# Side-chain swaps in a minibinder against a putative helicase

The target is a putative helicase from Candidatus Accumulibacter cognatus.

Target sequence: MFDYVYGVGHSPTFRSRFNALIKRDYLRIPITSSSDLAATLAHLGHQLIALHLLKSTKVAHPNTAFIGSRHPEVEKISWSRNTVWLDKAQTTGFQGVPEDVWNFHIGGYQVCEKWLKDRKGRTLSQDDIAHYQKIVVALSETIRLMAEIDRVIDAHGGWPGAFQATATA

Starting binder sequence: MSAREEFEKKFKEVFREFAKDKLGITDEEEIEKLYKKFKEFTEGMSLANIFNFTKNNLKIFSKFLQYLIEKMYLKMLEAQ

Here is the predicted structure of the unmutated complex.
């Protein structure tokens, strides 16, 4: 199942150690001989897929509060006090965005910032606000699951030990 | 539509984009043939199947997976 590879592809250790190999097209998908590790990584990958499709039940429960203007224009994007601000005065924004969620990057994009930058100069609708709140939940859960992926890999011998066990996979 | 069904649709969509953008393949018949090969590989994925997958196909598949991961986040930003 593809879930395994999606899970392994979200390992922070995999992504940080092998970034240069990714850029040079030398990356090989690491394969474990442990059926237990493979099943666990596939389960974690399945949860990541559901989050990124916004189909997880977790995204239905916002972990942020939108505060300030009833007609929020994306004017100046900043982060402070666990809040993503939309205005220069820092009065309108999404309260409850931790620093690690705000700083989350994938493929060279700062995900929380990119969504807002693409909407700079626009006023966010209620649907826009709800959508961003779902993204924040999905990223919060993604970061938690990414840490869990490395934790289970470490429990099975770490990098590269978890993936070099035996030839009899 | 279930999450699995939606993922299958997005997987195919992203694969078509990848074939055009990164492999330079524009012939739809050739794209569909390669897609079916990778879909069969992922549906039957086991350690044995992975070891039997050709070195060149495994390289292309690995590039596709990195591309797919990044595209999943971009599509999450577009979803309503």
């Amino acid at each position: 199942m593809f879930d395994y590879v999606y899970g392994v592809g979200h390992s922070p250790t995999f992504r940080s150690r092998f970034n240069a190999l990714i850029k040079r097209d030398y990356l090989r998908i690491p394969i474990t001989s442990s059926s237990d590790l493979a099943a666990t990584l596939a389960h974690l990958g399945h949860q990541l897929i559901a989050l990124h499709l916004l189909k997880s039940t977790k995204v239905a429960h916002p972990n942020t509060a939108f505060i300030g203007s009833r007609h929020p224009e994306v004017e100046k994007i900043s982060w402070s006090r666990n809040t993503v601000w939309l205005d220069k005065a820092q009065t309108t924004g999404f309260q409850g965005v931790p620093e690690d969620v705000w700083n989350f990057h994938i493929g060279g994009y700062q995900v929380c910032e990119k969504w807002l930058k693409d909407r700079k100069g626009r006023t966010l609708s209620q649907d826009d606000i709800a959508h961003y709140q779902k993204i924040v939940v999905a990223l919060s859960e993604t970061i938690r699951l990414m840490a869990e992926i490395d934790r289970v890999i470490d429990a099975h011998g770490g990098w590269p030990g978890a993936f070099q066990a035996t030839a009899t996979a | 539509m279930s999450a699995r069904e939606e993922f299958e649709k997005k997987f195919k969509e992203v694969f078509r984009e990848f074939a055009k953008d990164k492999l330079g393949i524009t012939d739809e018949e050739e794209i569909e043939k390669l897609y079916k090969k990778f879909k069969e590989f992922t549906e039957g994925m086991s350690l044995a199947n992975i070891f039997n997958f050709t070195k060149n196909n495994l390289k292309i598949f690995s590039k596709f997976l990195q591309y797919l991961i990044e595209k999943m986040y971009l599509k999450m930003l577009e979803a309503q």

All structures and binding outcomes described here are predicted by computation, and none is measured.

## Design 1

The binder takes two swaps, I to Y at position 50 and E to Q at position 78. Predicted affinity is essentially unchanged. In its loop, Y50 keeps the contact with target I31, adds packing against target I29 and hydrogen-bonds to that residue's backbone. Position 78, in helix 3, only grazes target H131 in either form. Packing lost elsewhere, against target L53 and H10, may offset the gains. The starting sequence remains the working design.

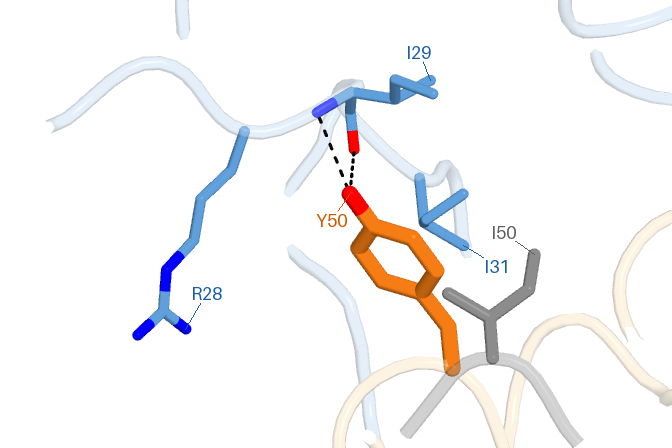
The swap of I to Y at position 50, with the old side chain in gray, the new one in orange and target R28, I29 and I31 in blue. The close-ups each come from a single predicted structure, whose polar contacts are dashed; some don't hold up in repeat predictions, and the text doesn't count them.

## Design 2

Swapping L to V at position 77, in helix 3, is expected to leave affinity about the same. The shorter valine no longer reaches target K114, but it still rests against target W115 and I135, keeps its backbone hydrogen bond to W115 and adds one to target H131. A smaller aliphatic residue thus appears adequate here. The swap is not retained.

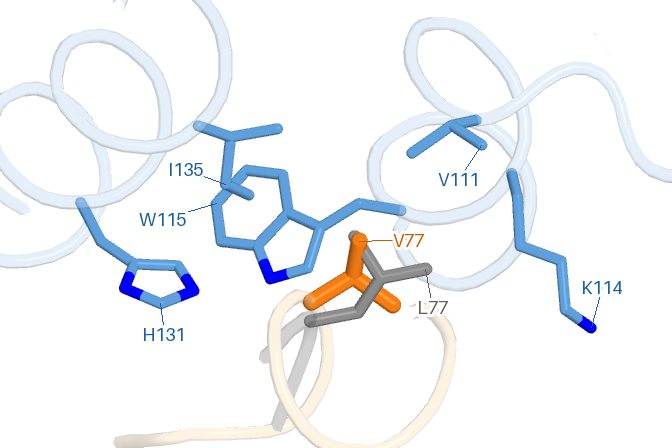
L to V at position 77, among target V111, K114, W115, H131 and I135.

## Design 3

With Q to D at position 66, also in helix 3, predicted affinity holds steady. Glutamine brushes target R15 and I22, and aspartate brushes target R15 and F18. The new negative charge forms no salt bridge with the arginine in this model, and the working design keeps Q66.

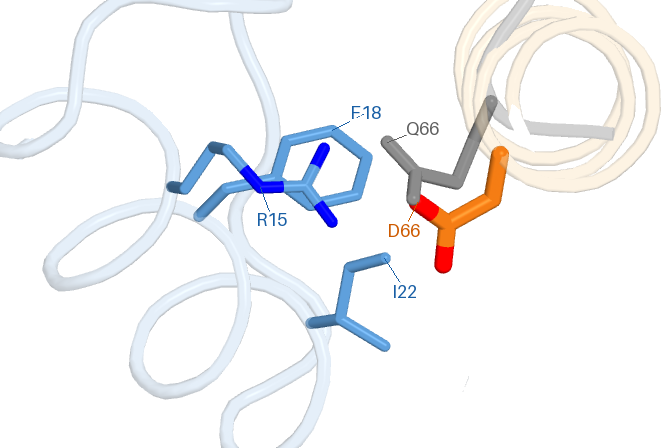
Q to D at position 66, near target R15, F18 and I22.

## Design 4

A swap of A to V at position 3, in helix 1, is expected to enhance affinity. Alanine touches only target K55, whereas the branched valine also reaches target H46 and A50. The backbone of binder M1 gains a hydrogen bond to target K55 as well. The added nonpolar bulk probably seats the start of the helix more snugly. V3 enters the working design.

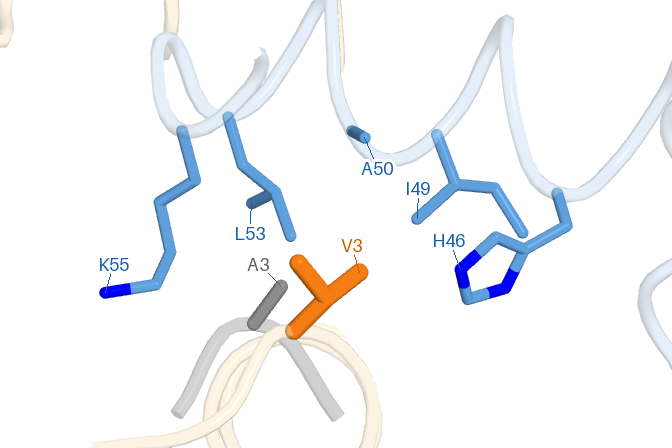
A to V at position 3, with target H46, I49, A50, L53 and K55.

## Design 5

Together, A to G at position 48 and Y to L at position 73 are predicted to stabilize the complex. Loop position 48 makes no lasting target contact before or after. In helix 3, L73 gives up the tyrosine's hydrogen bonds to target H10 and H52 and its packing against target H10 and L139, but stays against target H52, F104 and I106.

Leucine may fit this largely nonpolar patch more easily, or glycine may let the loop relax, since binder F7, E8 and M45 also gain contacts. The two effects cannot be separated, and both swaps are carried forward.

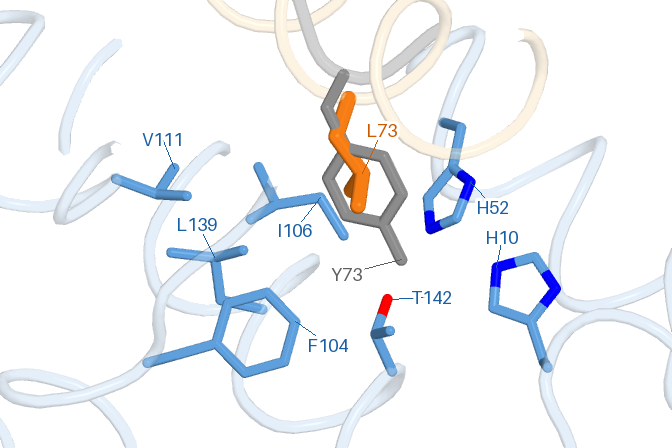
Y to L at position 73, with target residues including H10, H52, F104 and I106.

## Design 6

This design combines E to Y at position 6, S to V at position 46 and L to W at position 77. Predicted affinity decreases sharply. In helix 1, binder Y6 still lies against target L53 but cannot replace the glutamate's salt bridge to target K55. In helix 2, position 46 shifts from target M1 to Y4.

Binder W77 reaches target H52, A138 and L139, but loses the leucine's packing against target K114 and W115 and its backbone hydrogen bonds to target W115 and H131. The bulky ring and the missing salt bridge are both plausible causes. None of the swaps is kept.

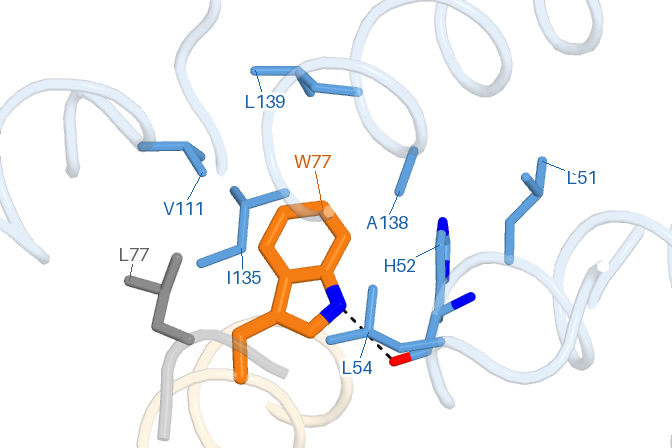
L to W at position 77, with target residues including H52, V111, I135, A138 and L139.

## Design 7

Changing E to R at position 70, in helix 3, has little effect on predicted affinity. Arginine keeps the contact with target I106 and loses that with G107, while binder L77 slips off target K114. Tolerance of a charge reversal suggests that charge matters little here. The working design retains E70.

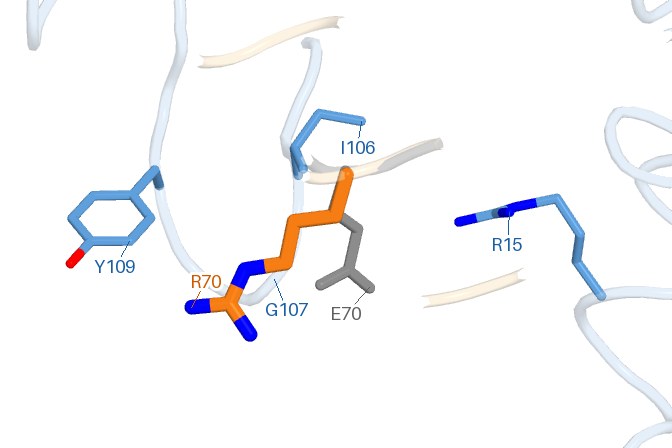
E to R at position 70, beside target R15, I106, G107 and Y109.

## Design 8

The swap of A to Q at position 79, in the C-terminal tail, is predicted neither to stabilize nor to destabilize the complex. Glutamine preserves the backbone hydrogen bond to target H131, adds a hydrogen bond to the backbone of target L53 and leans on target L54. The contacts do not explain why these additions bring no benefit. A79 stays.

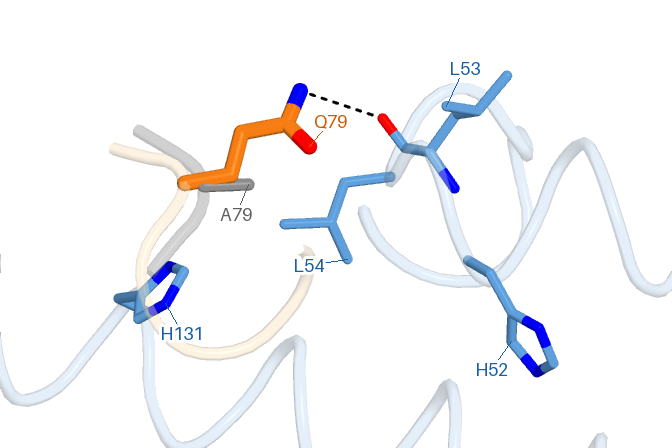
A to Q at position 79, with target H52, L53, L54 and H131.

## Design 9

On its own, L to F at position 77 is expected to reduce affinity. Phenylalanine gains target H52, L54, A138 and L139, but leaves target K114 and W115 and loses the backbone hydrogen bond to W115. Tryptophan shifts similarly, whereas the tolerated valine keeps that bond. An aromatic ring may therefore be too large to sit where leucine does. The working design keeps L77.

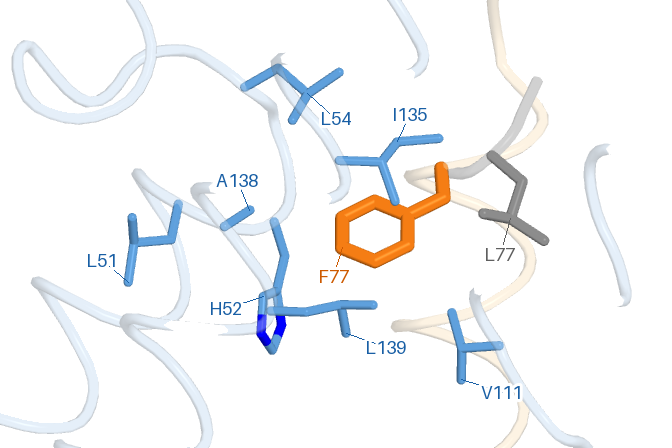
L to F at position 77, with target residues including H52, L54, I135, A138 and L139.

## Design 10

Here the swaps are M to Q at position 45, L to D at position 68 and L to F at position 77. They are predicted to destabilize the complex severely. The binder cannot be placed reliably on the target, so only the former contacts can be described.

In the working design, M45 in helix 2 lies against target M1, Y4, V5, P30 and I31, and L68 in helix 3 meets target Y6. Polar or charged replacements probably suit these hydrophobic surfaces poorly, compounding a phenylalanine that is already unfavorable alone. All three swaps are dropped.

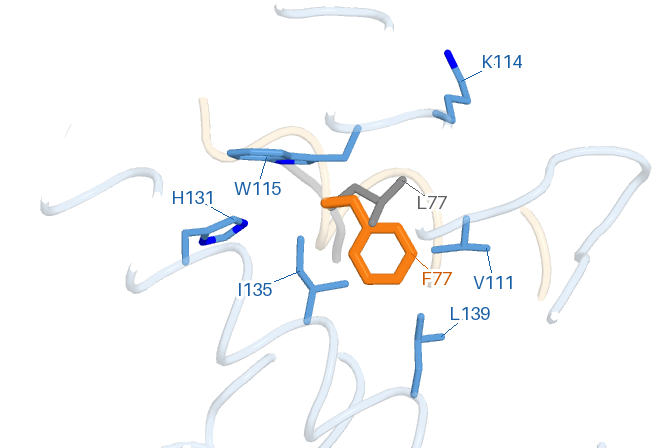
L to F at position 77, with target V111, K114, W115, H131, I135 and L139.

## Design 11

After a swap of E to D at position 8, in helix 1, predicted affinity stays level. The shorter aspartate loses the glutamate's contact with target F2, while binder L68 picks up that ring and other contacts come and go. The contact at position 8 seems dispensable, but the swap is not adopted.

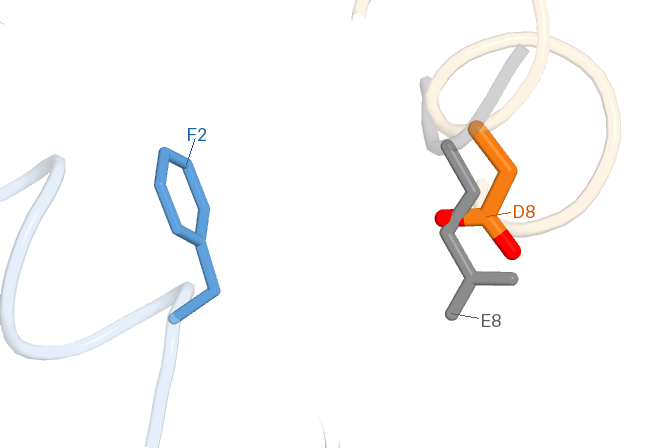
E to D at position 8, with target F2.

## Design 12

Combining T to V at position 42, G to M at position 48 and L to V at position 65 leaves predicted affinity much as it is. In helix 2, V42 keeps target F2 and trades target V5 for M1. In helix 3, V65 keeps target V5 and trades target G9 for I29. Position 48 still makes no stable contact. Nonpolar packing seems simply to be redistributed, and the working design is unchanged.

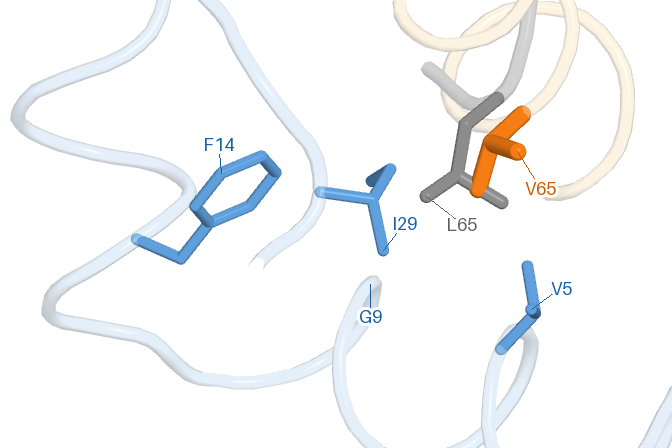
L to V at position 65, among target V5, G9, F14 and I29.

## Design 13

Helix 3 receives E to D at position 70, L to E at position 73 and L to I at position 77. The set is expected to reduce affinity greatly. The shorter D70 now only skims target I106 and G107. E73 gains a hydrogen bond to target H10 and a salt bridge with target R15, but loses target F104. I77 gains target L139 while losing target K114 and W115, including the backbone hydrogen bond to W115.

Placing a carboxylate in a largely nonpolar patch may cost more than its new bonds return, although the other swaps could also contribute. None is retained.

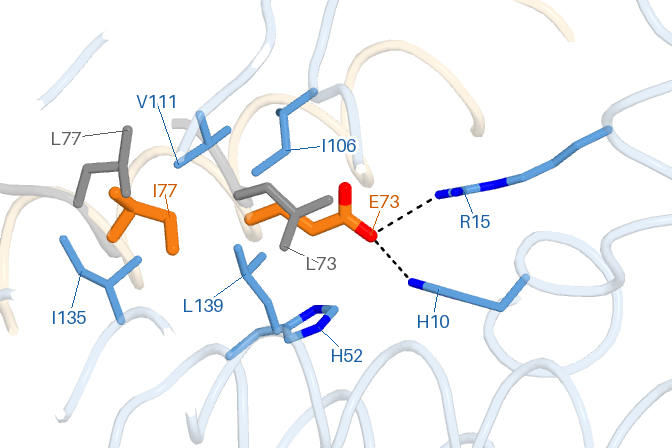
L to I at position 77 and L to E at position 73, with target residues including H10, R15, H52, I106 and I135.

## Design 14

Helix 3 receives S to M at position 62, Q to D at position 66 and I to A at position 69. Predicted affinity increases. Serine touches only target F18, whereas the long, flexible methionine spans target F14 and F18. D66 replaces the glutamine's hydrogen bond and packing at target R15 with a salt bridge and a backbone hydrogen bond. A69 keeps target H10 and releases target Y6 and G9.

Because D66 is neutral in design 3, any benefit from it probably depends on its surroundings. The smaller A69 may, for example, let the helix settle toward target R15, but no swap can be credited alone. All three join the working design.

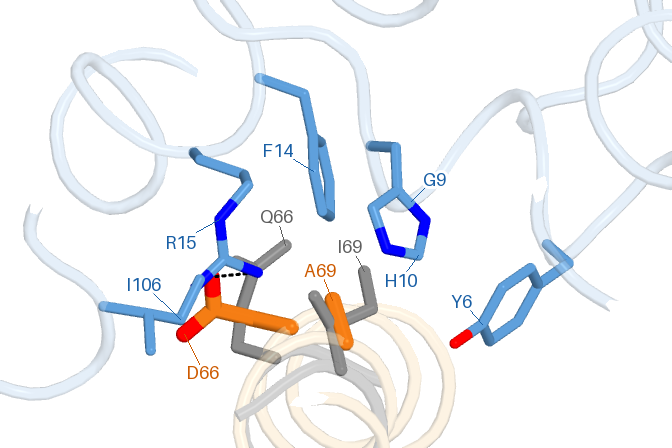
I to A at position 69 and Q to D at position 66, with target Y6, G9, H10, F14, R15 and I106.

## Design 15

Swapping R to D at position 4, T to S at position 42 and I to L at position 50 produces no clear change in predicted affinity. In helix 1, R4 has no persistent target contact, while D4 sits near the like charge of target D3. S42 preserves the threonine's contacts with target F2 and V5, and L50 stays peripheral, grazing target I31 and Q164. The swaps are set aside.

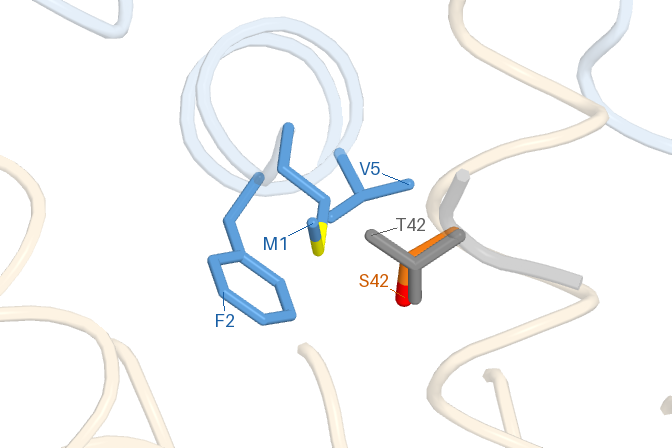
T to S at position 42, with target M1, F2 and V5.

## Final design

Design 14 is the best overall, differing from the start by V3, G48, M62, D66, A69 and L73. Its predicted affinity is far higher than that of the starting binder, and its interface is modelled with confidence.

Final binder sequence: MSVREEFEKKFKEVFREFAKDKLGITDEEEIEKLYKKFKEFTEGMSLGNIFNFTKNNLKIFMKFLDYLAEKMLLKMLEAQ

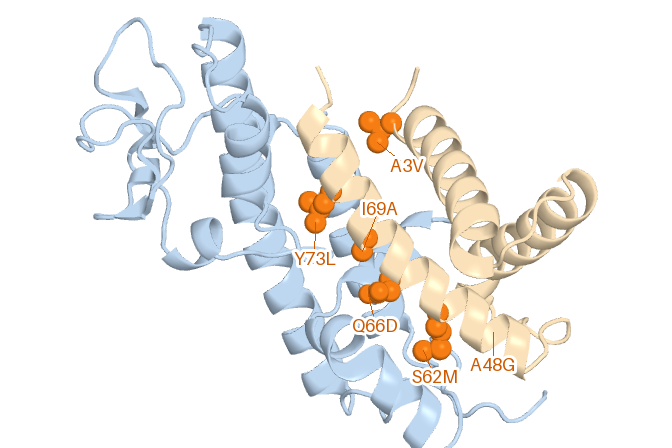
The whole final complex, with the target in pale blue, the binder in pale orange and the side chains that differ from the start as orange spheres.

## What the predictions favor

The predictions favor a mostly hydrophobic face on binder helix 3. Position 77 suits leucine, or the tolerated valine, lying against target W115 and I135 with a backbone hydrogen bond to W115. Nearby, binder L73 covers target H52, F104 and I106, and binder M76 covers target H52, L54, I135 and A138. Earlier in the helix, the favored combination is methionine at 62 against target F14 and F18, aspartate at 66 paired with target R15, and a small alanine at 69.

The other helices extend this surface. Valine is favored over alanine at position 3, beside the salt bridge from binder E6 to target K55. Binder F7, F11 and T42 gather around target F2, and binder M45 spans target Y4, V5, P30 and I31.

The predictions argue against an aromatic ring at position 77. Less directly, because the evidence comes from combined swaps, they also argue against polar or acidic residues at 45, 68 and 73 and against losing the salt bridge at 6. The swaps tried at positions 8, 50, 70 and 79 offer no predicted gain, even where they add hydrogen bonds.